Client: What is the target, and where does the binder sit on it?

Consultant: It is a DUF309 domain-containing protein from Epsilonproteobacteria, possibly just one domain of it. The site is mostly helical, with hydrophobic and aromatic side chains among charged ones. All structures and outcomes here are computed predictions, untested by experiment.

Client: The target sequence is: MDKNFKLFIKLINNEEYYEAHEVLEEVWFPNRKKSDPDTFLLKGFINASVSFELLKRGKKDQAIKVWKNYEKYIVYLDSCSPNNLKIFKDIKLILEKKHEQLLS

The starting design, an 85-residue minibinder, is: SELEKILEILKEVFKVAEKNSEEAKKKYEEAKKIIEKIDDEEAISELKFLLMEAFYLYGNPDTDDDAFELKEEVDKLDEKIKKLQ

Computed backbone of the complex, before any changes:
Amino acid sequence: MDKNFKLFIKLINNEEYYEAHEVLEEVWFPNRKKSDPDTFLLKGFINASVSFELLKRGKKDQAIKVWKNYEKYIVYLDSCSPNNLKIFKDIKLILEKKHEQLLS
Amino acid sequence: SELEKILEILKEVFKVAEKNSEEAKKKYEEAKKIIEKIDDEEAISELKFLLMEAFYLYGNPDTDDDAFELKEEVDKLDEKIKKLQ
């Protein structure tokens, strides 16, 4: 699990957004029916990477719609598992910095 | 184009799945047969992107279980497409 989060960060930094979304889907999809903050955060992170891929493909309006899902789920950072808090905060900072750079 | 037709079928699959899962499965199987015949690496790459786009724009992550089970079948189809390379 921690290995997937680190790989996600690496892929985002390499602008490999399609692959990034797949890496977190592997963790998220088996757990998708759990109504817990960690699972919702994974969905948010996945939507961020999908938004970046849409931007890369010139689909700005679609990317904006998908980014709203990230915004919906990032609020769960306040109640996520203590074991994941540090890496999830790192992911949040990386994603929001990238988003600002791509839309400026 | 054939890729645009496949995308429209997948969009309908996600919309129908909320109301009629049997109709959704029928449309999914139709799309799968078309996709399995693709023998073009560039076309497969574009189809994978269109599947991702369709799921995250029209599947809505808060959809019911039928939509998520359909995503699982789309992922299996994606793996079959990779093998056609």

How do they meet?

Consultant: Mainly through the binder's third helix. Its Phe49, Met52 and Tyr56 cover a stretch of the target that includes Tyr18, His21, Val50 and Leu54. This design is our first reference.

Client: Is Glu53Lys in the binder expected to increase affinity?

Consultant: No, little change is expected, so the reference stays. Glu53 forms a salt bridge with the target's Lys59, whereas lysine only grazes the target's Gln62. The binder repositions, losing some Tyr56 contacts but making hydrogen bonds elsewhere, which may compensate.

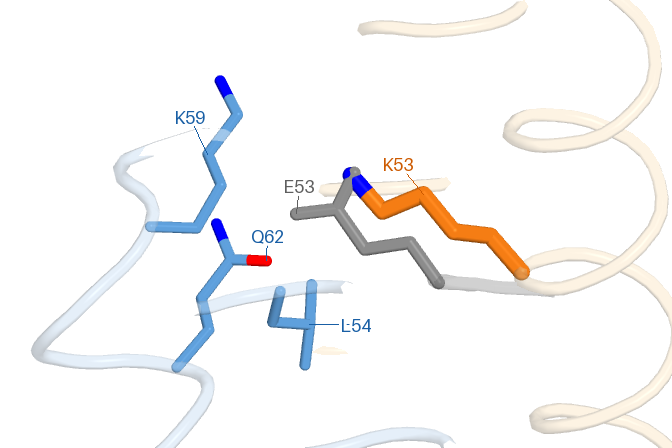
Glu53Lys, with the old side chain in gray, the new one in orange and the target's Leu54, Lys59 and Gln62 in blue. Only one of the repeated predictions is pictured each time, with dashes for its possible hydrogen bonds; a bond that most other predictions lack is treated as absent in the text.

Client: How does Asp62Trp affect the bound state?

Consultant: Its predicted stability is about the same, and the reference stands. Asp62, in a binder loop, pairs with the target's Lys43 and Lys72 and hydrogen-bonds to its Tyr73. Tryptophan makes no lasting contact, so those polar links seem dispensable.

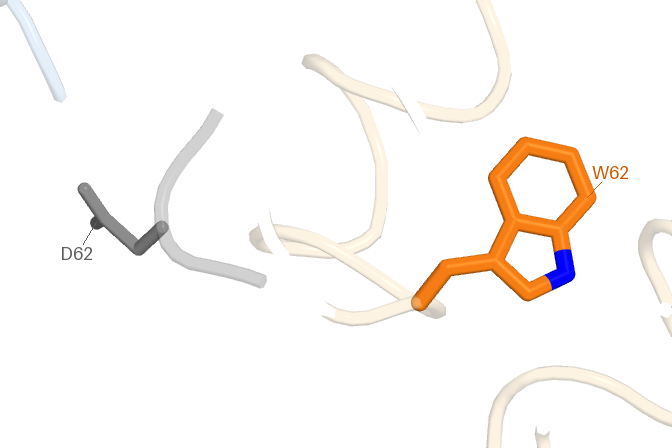
Asp62Trp, with the old binder laid onto the new pose and no target residue close enough to draw.

Client: What does Lys25Glu do to affinity?

Consultant: It raises the predicted affinity, and this variant becomes the reference. Lys25, on the binder's second helix, has no stable partner. Glutamate lies against the target's Trp28 and Arg32 and forms a salt bridge with the arginine. Matching that positive charge probably explains the gain.

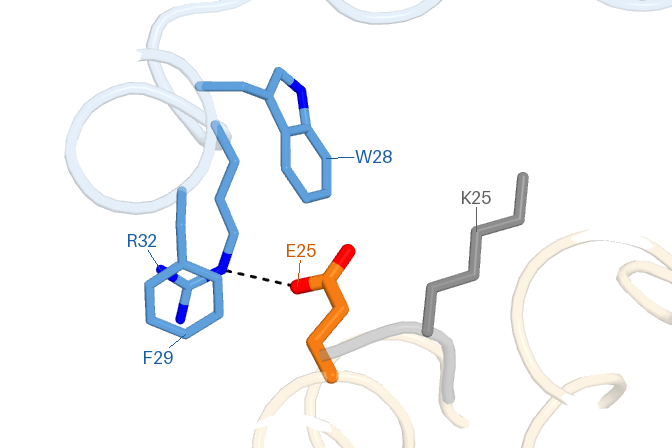
Lys25Glu beside the target's Trp28, Phe29 and Arg32.

Client: Is the Leu57Gln variant going to bind worse?

Consultant: No, about equally in the prediction, so we keep leucine. On the third helix, it touches the target's Gln62, Lys65 and Val66, while glutamine reaches only Gln62. That hydrophobic contact apparently contributes little.

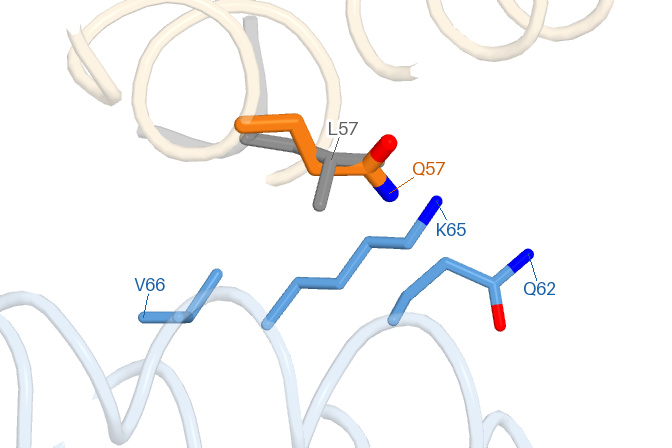
Leu57Gln with the target's Gln62, Lys65 and Val66.

Client: Is Val13Ile/Lys27Leu/Phe49Tyr/Leu70Phe favourable for binding?

Consultant: Yes, it is predicted to be, and all four replacements enter the reference. Binder positions 13, 27 and 70 make no sustained target contact before or after. Tyr49 adds a hydroxyl but meets the same target residues as phenylalanine: Glu53, Leu54, Arg57 and Lys59. Elsewhere, the binder's Phe55 takes up contact with the target's Trp28. This variant alone cannot tell us which replacement matters.

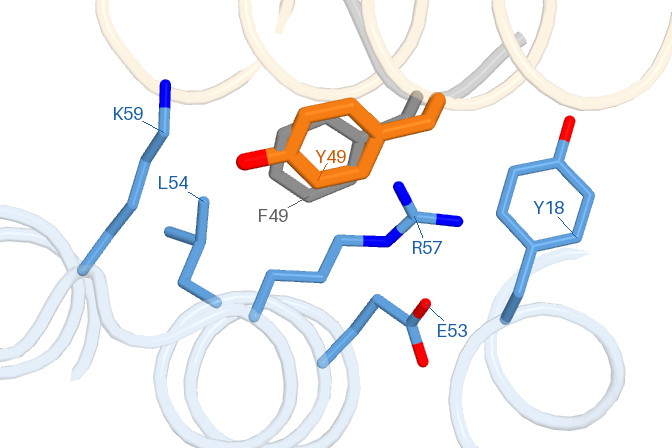
Phe49Tyr with the target's Tyr18, Glu53, Leu54, Arg57 and Lys59.

Client: Is the binder replacement Glu53Arg expected to increase affinity?

Consultant: Yes, an increase is expected, and it joins the reference. Arginine still rests against the target's Leu54, but trades the salt bridge with Lys59 for an unpromising like-charge pairing. The binder also settles differently: its Lys32 pairs with the target's Glu22, and its Ser45 backbone hydrogen-bonds to the target's Arg57. The benefit may come from this rearrangement. Lysine produced a partly similar move in the starting design without a gain, so positive charge alone is no explanation.

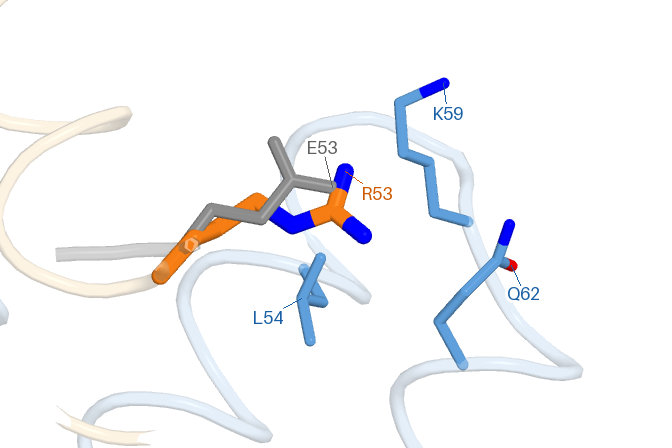
Glu53Arg near the target's Leu54, Lys59 and Gln62.

Client: How would you characterise Leu57Gln on this reference?

Consultant: The modelled bound state is about as stable as before, so leucine stays. It now has no regular target contact, while glutamine touches the target's Gln62. The binder's Tyr56 regains contacts with the target's His21 and Glu25, but the new links from binder Lys32 and Ser45 disappear. These exchanges may cancel out.

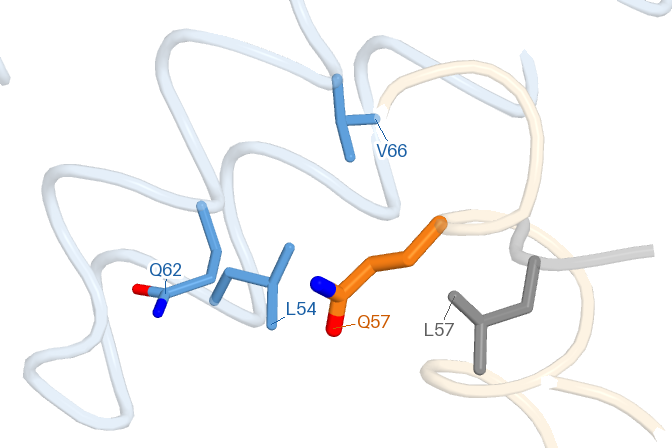
Leu57Gln with the target's Leu54, Gln62 and Val66.

Client: What does Tyr49Phe do to affinity?

Consultant: It reduces the predicted affinity, so we retain tyrosine. Both rings contact the target's Glu53, Leu54, Arg57 and Lys59, but the binder's Met52, Phe55 and Tyr56 each lose a partner. Only the hydroxyl differs, so it appears useful in these polar surroundings, although no hydrogen bond from it accounts for the effect. Tyr49 may therefore have contributed to the earlier combined gain.

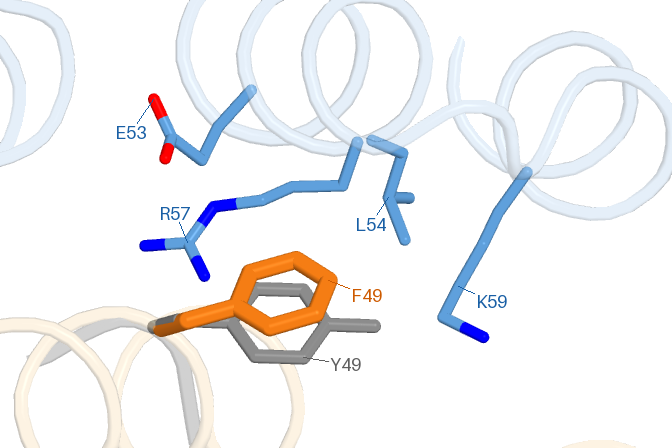
Tyr49Phe against the target's Glu53, Leu54, Arg57 and Lys59.

Client: Will Arg53Tyr/Tyr56His/Asp65Trp/Glu69Gln bind worse?

Consultant: Yes, far worse by prediction, and none is kept. The binder's Tyr53 loses touch with the target's Leu54. His56 makes only glancing contacts, where tyrosine lay against the target's Val66 and hydrogen-bonded to its Asn69. On the fourth helix, neutral Gln69 gives up the salt bridge to the target's Lys59, while Trp65, replacing a marginal aspartate, reaches the target's Val50, Leu54 and Val66. The bulky ring may help displace the binder, which does move, but the blame cannot be apportioned.

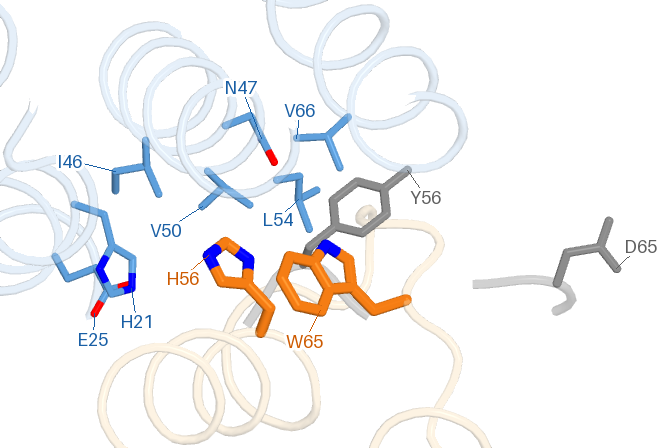
Tyr56His and Asp65Trp with the target's His21, Glu25, Ile46, Asn47, Val50, Leu54 and Val66.

Client: Is Glu25Lys/Ser45Asp/Leu51Lys/Arg53Glu a favourable change?

Consultant: No, it is predicted to be strongly unfavourable, and the reference holds. The binder's Lys25 loses the salt bridge to the target's Arg32, Asp45 loses the backbone hydrogen bond to its Arg57, and Lys51 loses leucine's faint contact with its Tyr18. The binder's Glu53 does pair with the target's Lys59 again, and the binding position changes. Two helpful replacements are undone here, which plausibly contributes, though neither is isolated.

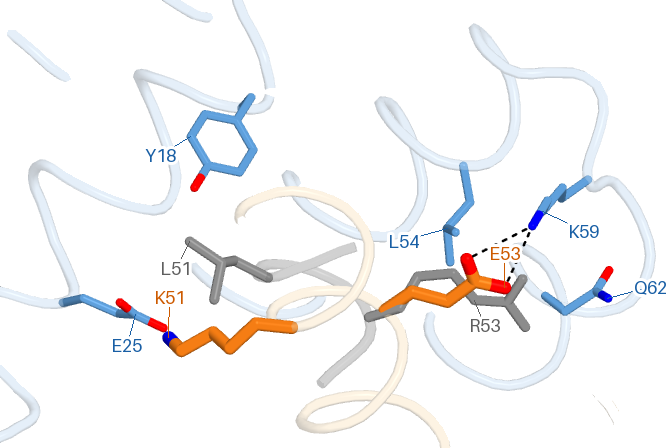
Arg53Glu and Leu51Lys with the target's Tyr18, Glu25, Leu54, Lys59 and Gln62.

Client: Is Ile38Val expected to increase affinity?

Consultant: No real change is expected, and isoleucine remains. Neither side chain engages the target from this binder loop, so removing a methyl group seems to matter little.

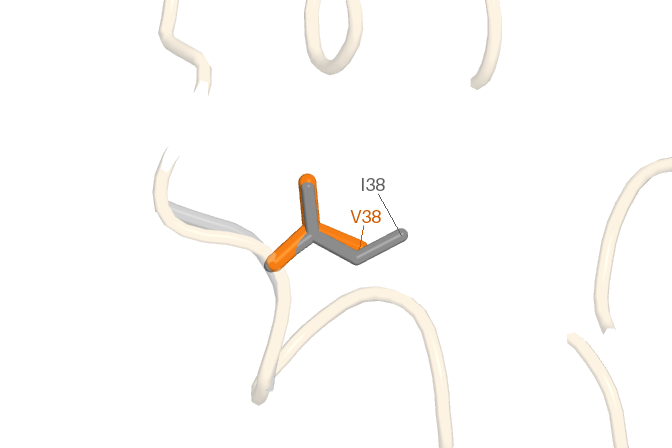
Ile38Val, with no target residue near enough to draw.

Client: How does Glu25Asp/Glu29Asp/Tyr49Phe/Glu73Asp affect the bound state?

Consultant: It is greatly destabilised in the prediction, so the reference is unchanged. The binder's Asp25 still pairs with the target's Arg32 and adds Lys33, Asp29 still touches the target's Phe29, and Phe49 keeps tyrosine's neighbours. The shorter Asp73, however, scarcely reaches the target's Lys59, its former salt-bridge partner. The binder's Glu46 also loses its bridge to the target's Arg57. Tyr49Phe is unfavourable alone, but what each shortened acid adds is unresolved.

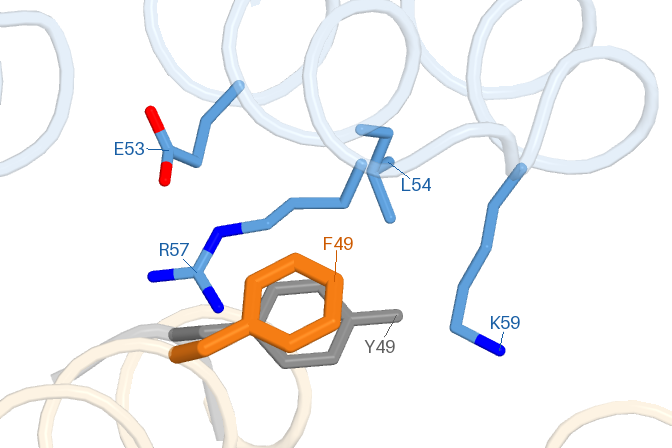
Tyr49Phe with the target's Glu53, Leu54, Arg57 and Lys59.

Client: What does Ile35Leu do to affinity?

Consultant: It raises the computed affinity and gives us a new reference. Isoleucine, on the second helix, only brushes the target's Tyr18, while leucine sits against it. Branching farther from the backbone probably lets leucine meet the ring better, outweighing contacts lost at the binder's Tyr49 and Glu69.

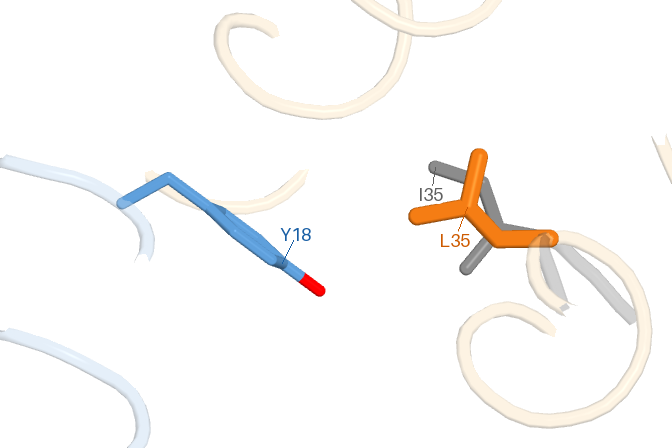
Ile35Leu next to the target's Tyr18.

Client: Is the Glu69His variant going to bind worse?

Consultant: Yes, it is predicted to bind much worse, so glutamate stays. The binder's Glu69 forms a salt bridge with the target's Lys59, while histidine touches Gln62 instead. Histidine offers no negative charge, and the lost pairing is the likely cause.

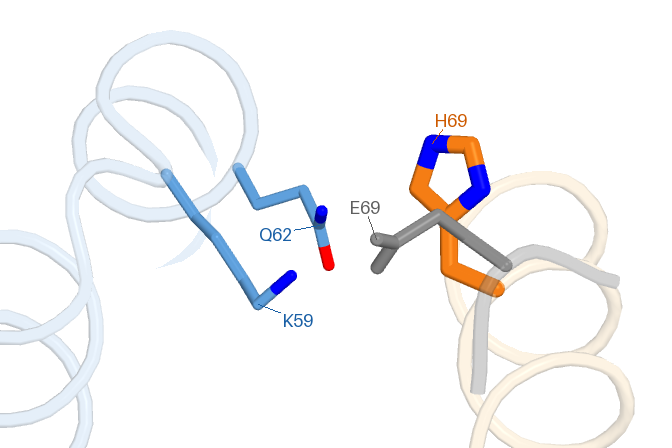
Glu69His with the target's Lys59 and Gln62.

Client: Is Asn60Met favourable for binding?

Consultant: No, the prediction is strongly unfavourable, and we keep asparagine. From the loop after the third helix, it hydrogen-bonds to the target's Asn69. Methionine instead contacts the target's Trp28, Lys43 and Ile46. The binder moves, and its Glu25 parts from the target's Arg32. The new hydrophobic contact seems to come at the expense of a better arrangement.

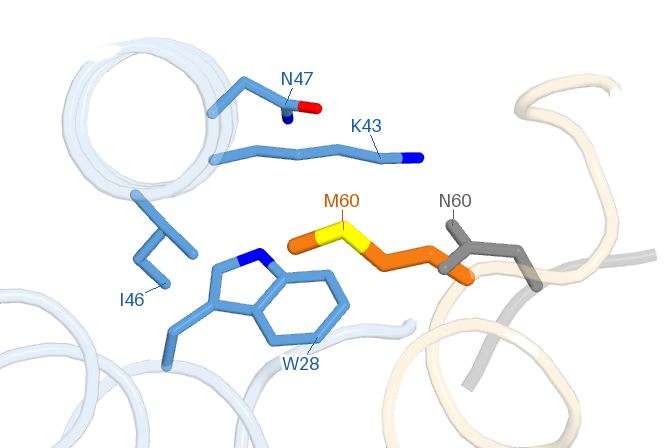
Asn60Met with the target's Trp28, Lys43, Ile46 and Asn47, the old binder laid onto the new pose.

Client: Is Glu25Tyr in the binder expected to increase affinity?

Consultant: No, a large decrease is expected, so glutamate is retained. Tyrosine keeps contact with the target's Phe29 but cannot form the salt bridge to Arg32. The binder's Glu22 takes over that pairing, apparently without making up the loss. As with lysine, this suggests that position 25 benefits from a negative charge.

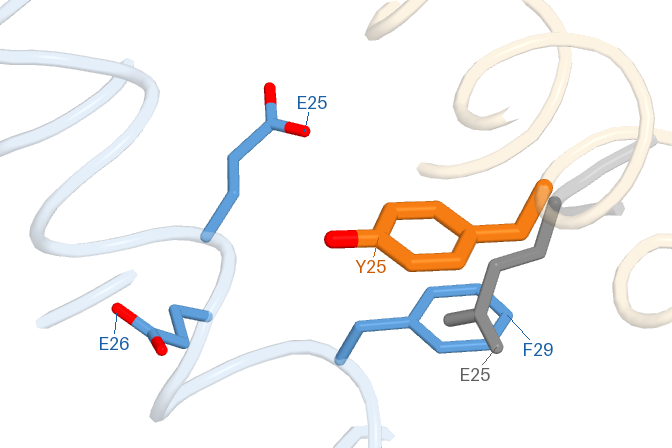
Glu25Tyr with the target's Glu25, Glu26 and Phe29, the old binder laid onto the new pose.

Client: How would you characterise the impact of Gly59Ala?

Consultant: The modelled bound state is much less stable, and glycine stays. Both residues, at the end of the third helix, hydrogen-bond through the backbone to the target's Lys43, but with alanine the binder's Asn60 loses its bond to the target's Asn69. The methyl may crowd or restrict this turn, though the contacts hardly explain so large a drop.

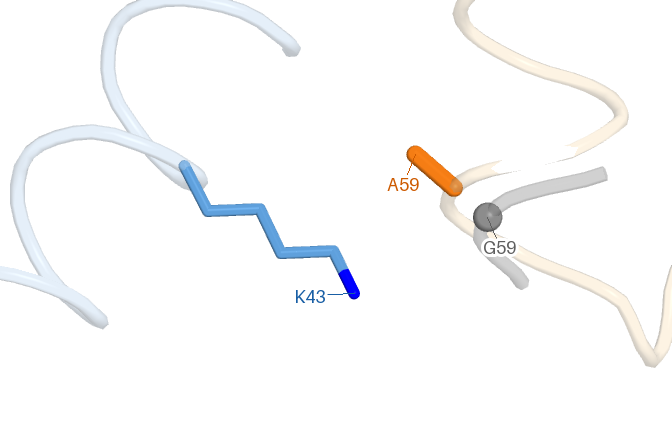
Gly59Ala beside the target's Lys43.

Client: Which design is best overall?

Consultant: The one carrying Val13Ile/Lys25Glu/Lys27Leu/Ile35Leu/Phe49Tyr/Glu53Arg/Leu70Phe. It is predicted to bind far better than the start, with a confidently modelled interface.

Its sequence is: SELEKILEILKEIFKVAEKNSEEAEKLYEEAKKILEKIDDEEAISELKYLLMRAFYLYGNPDTDDDAFEFKEEVDKLDEKIKKLQ

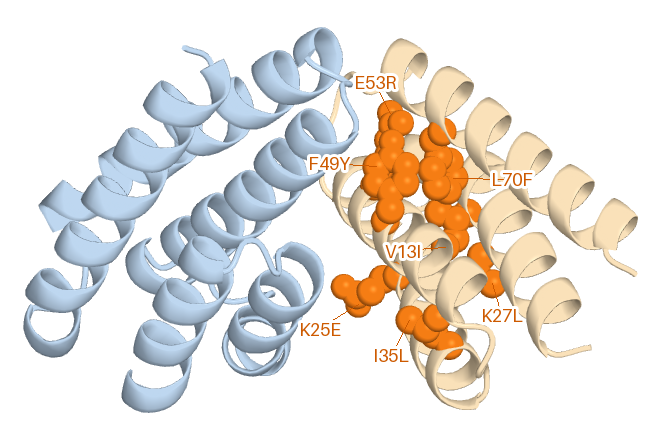
The final complex, with the target pale blue, the binder pale orange and side chains that differ from the start as orange spheres.

Client: So what does this target want from a binder?

Consultant: The predictions favour a hydrophobic and aromatic centre on the third helix. The binder's Met52 and Phe55 flank the target's His21, and Tyr56 lies against the target's Val66, although none of these three is varied alone. Tyrosine is preferred to phenylalanine at binder position 49, arginine to glutamate at 53, and leucine to isoleucine at 35, facing the target's Tyr18.

Around that centre, they favour glutamate at binder position 25 for the target's Arg32 and at 69 for its Lys59, which the binder's Glu73 also reaches. The binder's Gly59 and Asn60 are best preserved, with their hydrogen bonds to the target's Lys43 and Asn69. Binder positions 38, 57 and 62 tolerate the replacements tried. Avoid trading those glutamates for uncharged or positive residues, or enlarging Gly59 or Asn60, even when doing so adds hydrophobic contact.